Interviewer: How does a small protein hold on to an exposed strand flanked by both greasy and charged side chains? That is the problem posed by this site on the UspA domain-containing protein from Ridgeia piscesae.

The target is: MTELHTSVVLLSVDSSQQSHYAVDYYLHNLHRPGNTIVISHCVELPENVHRRDALMSPAILLEAWREEENESKVLESKIVSLLLENGIPLSDISTRIERGLKPGRVIVDVIDDVRAELVIMGSRGLGTLRRTILGSVSDYVLHHSNVPVLVVHRPTK

The starting minibinder, 78 residues long, is: DDDDDDDDEPRRRIRSLEIAIEVFRAAVRQASNGSSTVWARYFPDGTILLIIKVKGADGDDTYIYLRFKVPDKKKKKR

This is the structural model for those sequences.
């Protein structure tokens, strides 16, 4: 008998090679027909409180978010096209572009909101400081998610 | 005697465990064409982190971090 386990899968993406590799890993190793895929991307802006330009105005923040949102639409289109090329029907795909200063928290909130059952992400996250091996975003999601999290990392050395 | 049935969390954890097992099986299946190494870390809150090193097609290693929680009847809140 066929397996009846279909899942809601959150693909947390950005434009990095690690993120793209994570999406490819899902498509070739984990995807099952009938899974619902939510493509999630968080538009991140630098913290205006802690930067050396601590006086960054709300207007500058909004302008930066608009620029990043446009880039996010391009990213979203590329990922959707990739999923379609791999036989995933558009009816199984949805997208969530969110804005936030703390991408890890945003991702965890999206997990709960869409009732995701599996999270896929690359090792280097969306954080402005990338000093950890897994990245601050993926590390946060690994620690705070109530569902399984898969982080895919391919060392570049 | 009811320590294991205190809300929806056990059911969600069983579902999560089933999904984590399928992810792990996929990673091991991929590794059977080459070498792999698995490390496990266990946390007091019932969290398990598996780190799976898989040899890539071009000789580069791929690391897969799989985190999930197992049912724990004592973990209603943090």

Designer: It pairs its third strand with the target's strand from Val149 to His153, and lays its first helix against the target's Leu30, Leu118 and Pro148. None of these binders has been made or assayed, so every structure and outcome is computed.

Interviewer: The first round changes the binder with p.Val23Ile and p.Arg67His. Helical Val23 touches the target's Leu30, Leu118 and Leu150, while strand residue Arg67 hydrogen-bonds to the backbone of its Leu142 and Ser145. Predicted gain, loss or no change?

Designer: No change. Ile23 keeps the same partners, and His67 keeps the Leu142 bond but loses Ser145. The pair seems tolerated, and the start remains the working design.

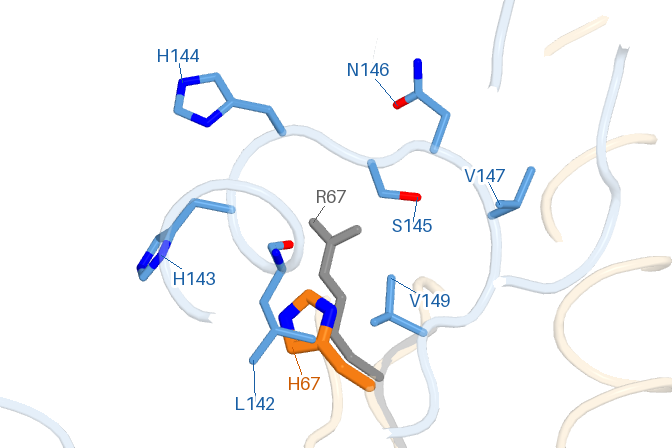
The p.Arg67His change near target Leu142 and Ser145, with the old side chain gray, the new one orange and target residues blue. Each close-up shows one of several predicted models, with close polar atoms joined by dashes; only those that persist from model to model count as bonds in the text.

Interviewer: Does p.Arg67His alone, replacing that same arginine, give better predicted affinity?

Designer: No, about equal, so it isn't kept. His67 makes neither side-chain hydrogen bond, but still rests on the target's Leu142 and pairs backbones with Val149. Those arginine bonds appear dispensable.

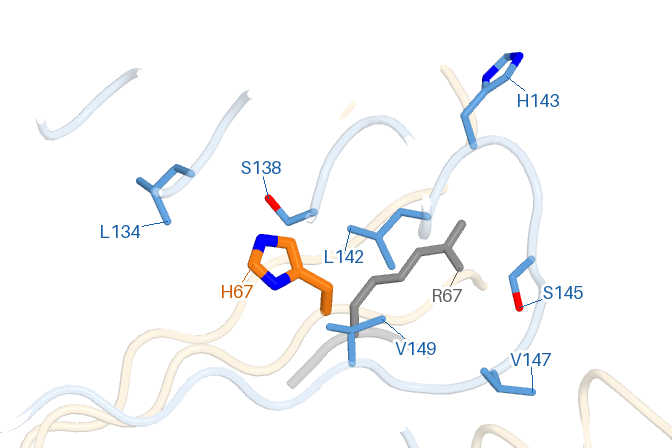
The p.Arg67His change with target Leu142, His143 and Val149.

Interviewer: Good or bad for modelled binding: p.Ile19Glu with p.Asp60Val? Helical Ile19 lies against the target's Glu117, Leu118 and Pro148, and Asp60, in a loop, forms a salt bridge with its Arg154.

Designer: Bad. Glu19 bonds to the target's Ser7 and Arg32, but leaves Pro148, and binder Glu22 loses its own bridge to Arg32. Val60 cannot pair with Arg154. Lost nonpolar packing or lost charge pairs could be responsible.

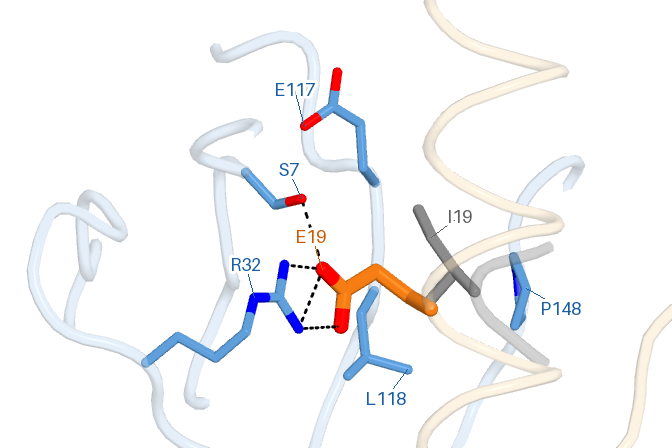
The p.Ile19Glu change with target Ser7, Arg32 and Leu118.

Interviewer: Is p.Ala20Trp with p.Ala26Phe predicted to outperform the working design? Both are helical, Ala20 grazing the target's Pro148 and Ala26 its Tyr25, Asn29 and Leu30.

Designer: No, it underperforms badly. The model cannot place this binder reliably, so there are no contacts to read. Perhaps one or both rings lack room.

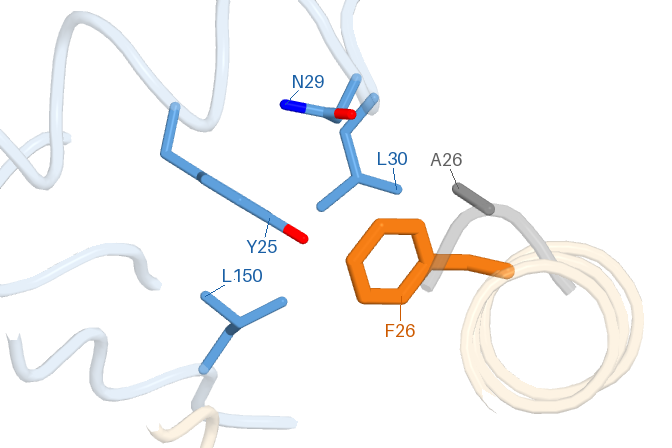
The p.Ala26Phe change with target Tyr25, Asn29 and Leu30.

Interviewer: What would you expect from p.Tyr63Asp? On the strand, Tyr63 pairs backbones with the target's His153 and leans on His153 and Pro155.

Designer: Expect stronger binding, probably, and this becomes the working design. Asp63 keeps those contacts, and binder Asp61 now reaches Pro155. An acid may suit the target's basic tail, but the contacts alone explain little.

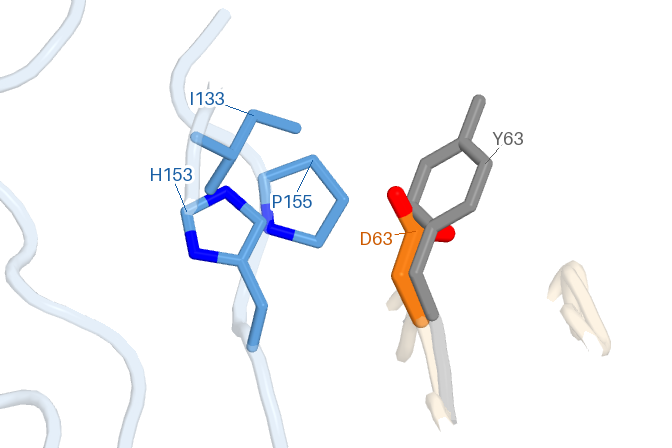
The p.Tyr63Asp change with target His153 and Pro155.

Interviewer: Ala20 has no lasting target contact in this design. Does p.Ala20Phe make a stronger predicted binder or a weaker one?

Designer: A much weaker one. Phe20 finds no lasting contact either, so the interface offers no explanation. Bulk here may disturb how the helix sits within the binder, which would also fit the tryptophan variant.

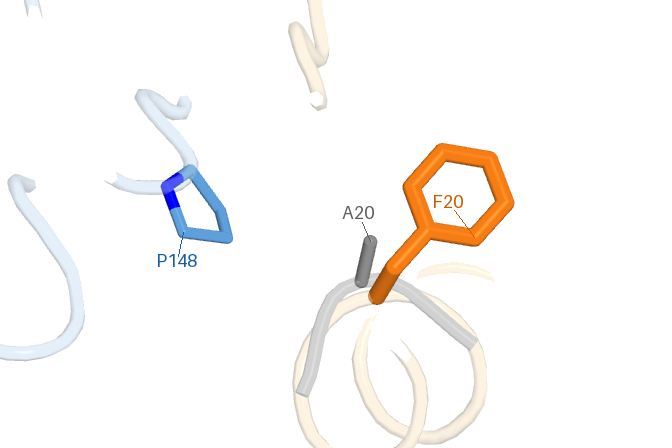
The p.Ala20Phe change with target Pro148.

Interviewer: Take p.Leu66Ile with p.Arg67Gln. Strand residue Leu66 sits on the target's Leu150, and Arg67 bonds to its Leu142 and Ser145 backbone. Gain, loss or no change in the prediction?

Designer: Loss. Ile66 only brushes Leu150, and Gln67 drops the side-chain bonds. Histidine shed those harmlessly, so I suspect isoleucine, whose branch near the backbone changes its reach, though neither change is isolated.

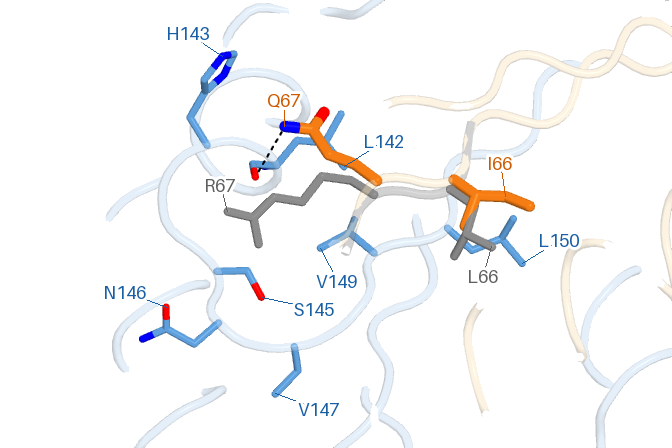
The p.Arg67Gln and p.Leu66Ile changes with target Leu142, Val149 and Leu150.

Interviewer: Do p.Asp61Leu and p.Leu66Thr improve computed affinity? Loop residue Asp61 touches the target's Pro155, and Leu66 its Leu150.

Designer: No, it is far poorer. Both contacts survive, and Thr66 adds a hydrogen bond to the target's Val149 backbone. Threonine may cover Leu150 less well, or the loop may miss its negative charge.

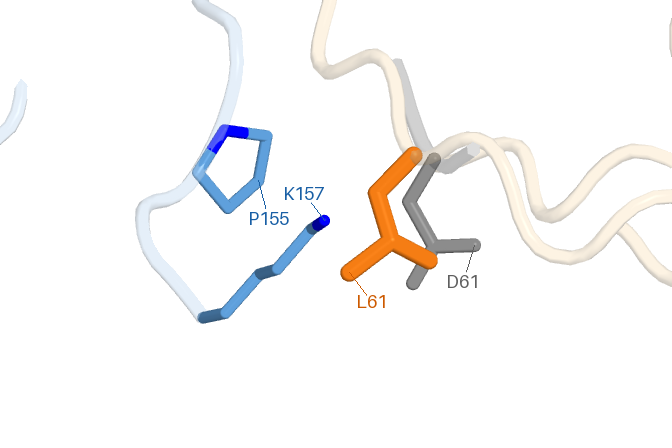
The p.Asp61Leu change with target Pro155 and Lys157.

Interviewer: Are p.Asp60Tyr and p.Leu66Phe good or bad for predicted binding? They replace the partners of the target's Arg154 and Leu150.

Designer: Very bad. Phe66 spreads over the target's Pro148, Val149 and Leu150, but the salt bridge goes, and binder Asp61 and Thr62 lose hold of target Pro155 and Tyr21. The wider packing apparently cannot make up for a loosened loop.

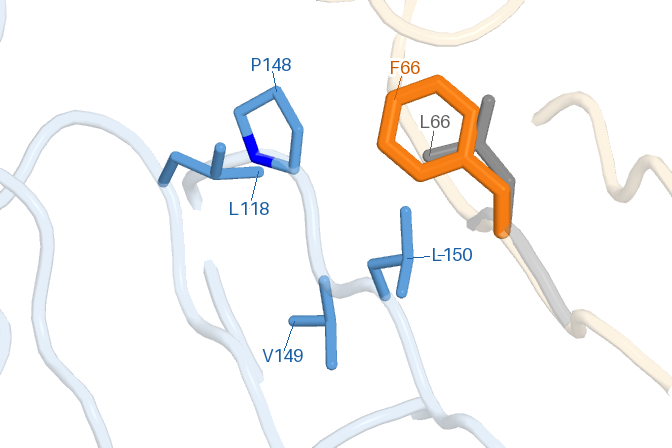
The p.Leu66Phe change with target Pro148, Val149 and Leu150.

Interviewer: Does p.Ser16Asn with p.Arg67His outperform the working design in the model? Helical Ser16 touches the target's Pro148, and Arg67 still bonds to its Leu142 and Ser145.

Designer: Yes, and both changes carry forward. Asn16 keeps Pro148 and adds a hydrogen bond to the target's Asn146 backbone, while His67 gives up arginine's side-chain bonds. Histidine alone was neutral earlier, so the longer reach of the asparagine amide is the likelier cause.

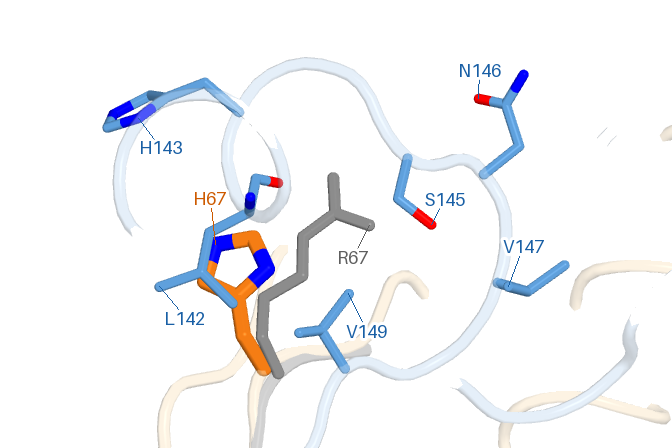
The p.Arg67His change with target Leu142, Ser145 and Val149.

Interviewer: What should we expect from p.Tyr65Gln with p.Lys69Leu? Along the strand, Tyr65 contacts the target's Ile133, Leu134 and Val151, and Lys69 hydrogen-bonds to its Asn146.

Designer: Weaker binding, likely. Gln65 retains only the backbone pairing with Val151, and Leu69 makes no lasting contact. Giving up nonpolar cover and a hydrogen bond could each cost something.

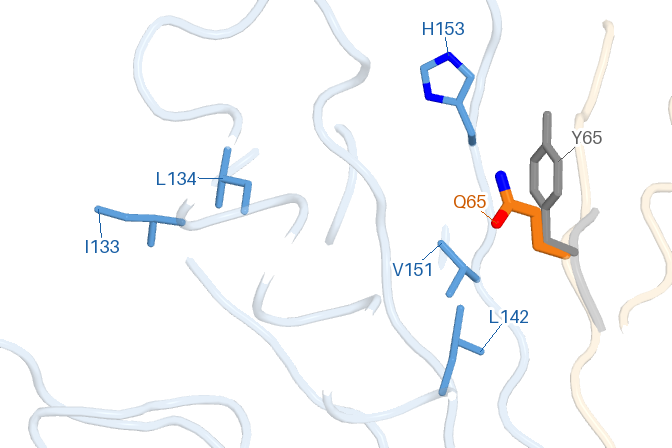
The p.Tyr65Gln change with target Ile133, Leu134 and Val151.

Interviewer: Is p.Glu22Arg with p.Leu66His a stronger or weaker binder, as modelled? Helical Glu22 bridges to the target's Arg32, and Leu66 rests on its Leu150.

Designer: A weaker one. Arg22 puts positive charge beside Arg32, and His66 touches the target's Tyr25, Leu150 and Val152. The binder shifts, losing the Asn16 hydrogen bond. Repulsion and a polar ring on a greasy patch are both plausible causes.

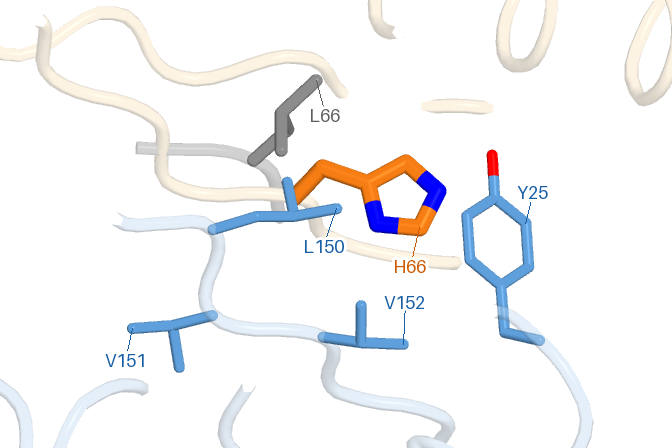
The p.Leu66His change with target Tyr25, Leu150 and Val152, the old binder overlaid on the new pose.

Interviewer: Consider p.Arg12Lys and p.Asn16His on the helix. Arg12 touches the target's Asn146, and Asn16 bonds to that residue's backbone. Computed gain, loss or no change?

Designer: Loss. Lys12 drifts out of contact, and His16 lies on the target's Val147 and Pro148 without the hydrogen bond. Binder Ile19 also leaves Pro148, suggesting a less firmly seated helix.

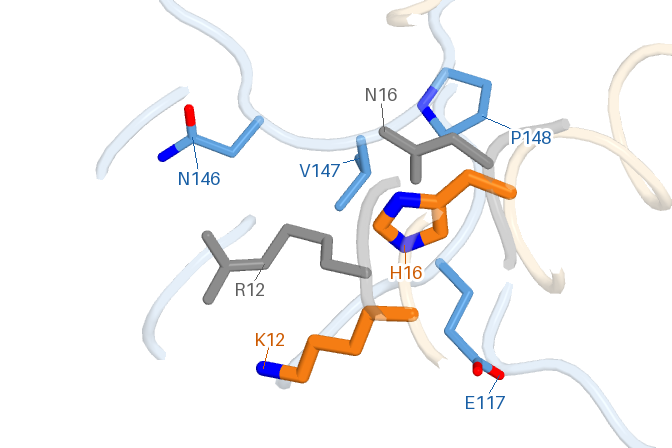
The p.Asn16His and p.Arg12Lys changes with target Asn146, Val147 and Pro148.

Interviewer: Does predicted affinity improve with p.Glu22Tyr and p.Tyr65Asp? Glu22 pairs with the target's Arg32, and Tyr65 covers its Ile133, Leu134 and Val151.

Designer: No, it is poorer. Tyr22 bonds to the target's Leu30 backbone but forfeits the salt bridge. The binder shifts, with Asp65 pairing to His153 instead of Val151. A charge may be unwelcome on that nonpolar patch, though either change could contribute.

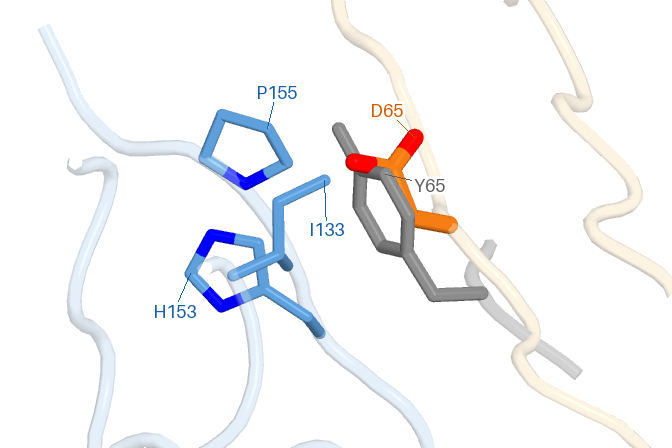
The p.Tyr65Asp change with target Ile133, His153 and Pro155, the old binder overlaid on the new pose.

Interviewer: Good or bad in the model: p.Ala26Arg with p.Leu66Asn? Ala26 skims the target's Asn29 and Leu30, and Leu66 sits on its Leu150.

Designer: Very bad. Arg26 bonds to the target's Asn29 backbone but nears the like-charged Arg32, Asn66 meets Leu150 and Val152, and the pose moves. Repulsion and a polar amide against hydrocarbon probably outweigh the new bond.

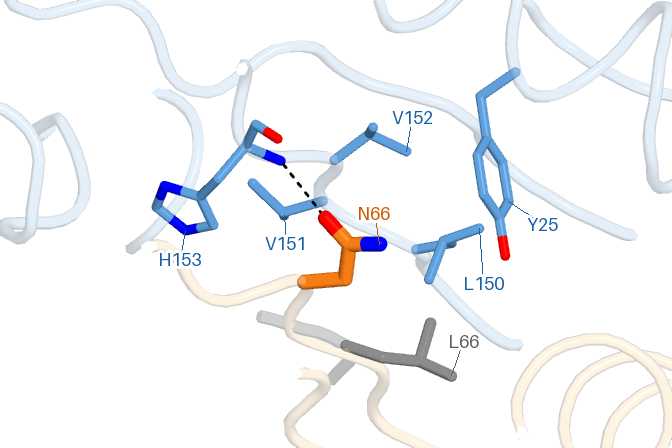
The p.Leu66Asn change with target Tyr25, Leu150 and Val152, the old binder overlaid on the new pose.

Interviewer: Is p.Ile64Leu with p.Tyr65Leu expected to outperform the working design? On the strand, Ile64 touches the target's Tyr25 and Leu150, and Tyr65 its Ile133, Leu134 and Val151.

Designer: Yes, and both are kept. Leu64 adds the target's Val152, while Leu65 trades tyrosine's packing for Leu142 and preserves the Val151 backbone pairing. Nonpolar fit may improve on both faces of the strand, but the credit cannot be divided.

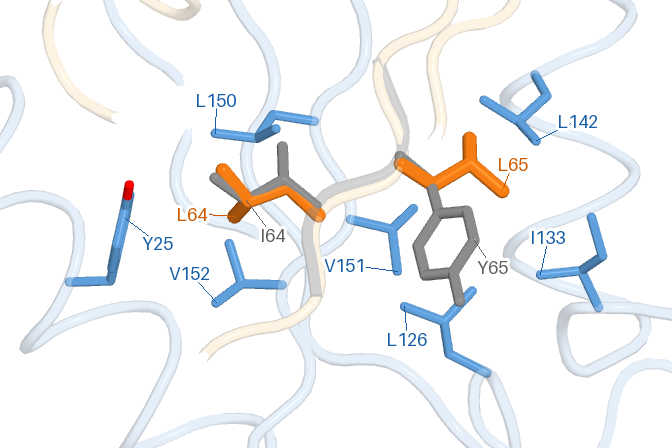
The p.Tyr65Leu and p.Ile64Leu changes with target Tyr25, Leu142, Leu150 and Val152.

Interviewer: Which design is best overall?

Designer: That one, carrying p.Ser16Asn, p.Tyr63Asp, p.Ile64Leu, p.Tyr65Leu and p.Arg67His. It is predicted to bind far better than the start, with a confidently modelled interface.

Its sequence is: DDDDDDDDEPRRRIRNLEIAIEVFRAAVRQASNGSSTVWARYFPDGTILLIIKVKGADGDDTDLLLHFKVPDKKKKKR

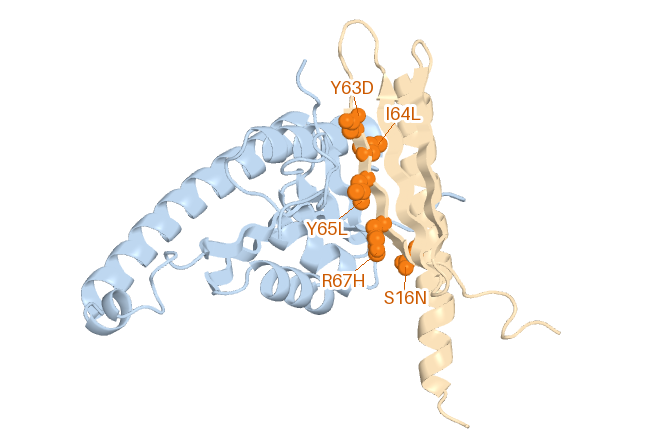
The final complex, with the target pale blue, the binder pale orange and side chains that differ from the start as orange spheres.

Interviewer: So what does this target want from a binder?

Designer: The predictions favor a strand whose positions 63, 65 and 67 pair backbones with the target's His153, Val151 and Val149. They favor aspartate at 63 and leucines at 64 to 66, covering the target's Tyr25, Leu142, Leu150 and Val152. Position 67 accepts arginine or histidine. On the helix, they favor Asn16 bonding to the target's Asn146 backbone, and nonpolar Ile19 and Val23 against its Leu118 and Leu30. Binder Arg15 and Glu22 supply opposite charges for target Glu117 and Arg32, and the loop seems best left acidic.

They argue most directly against bulk at binder position 20. The other warnings come from paired changes and are less certain: avoid large residues at 26, positive charge near the target's Arg32, and small polar or acidic residues at 65. Keep Leu66 too, since every variant replacing it is predicted to bind worse.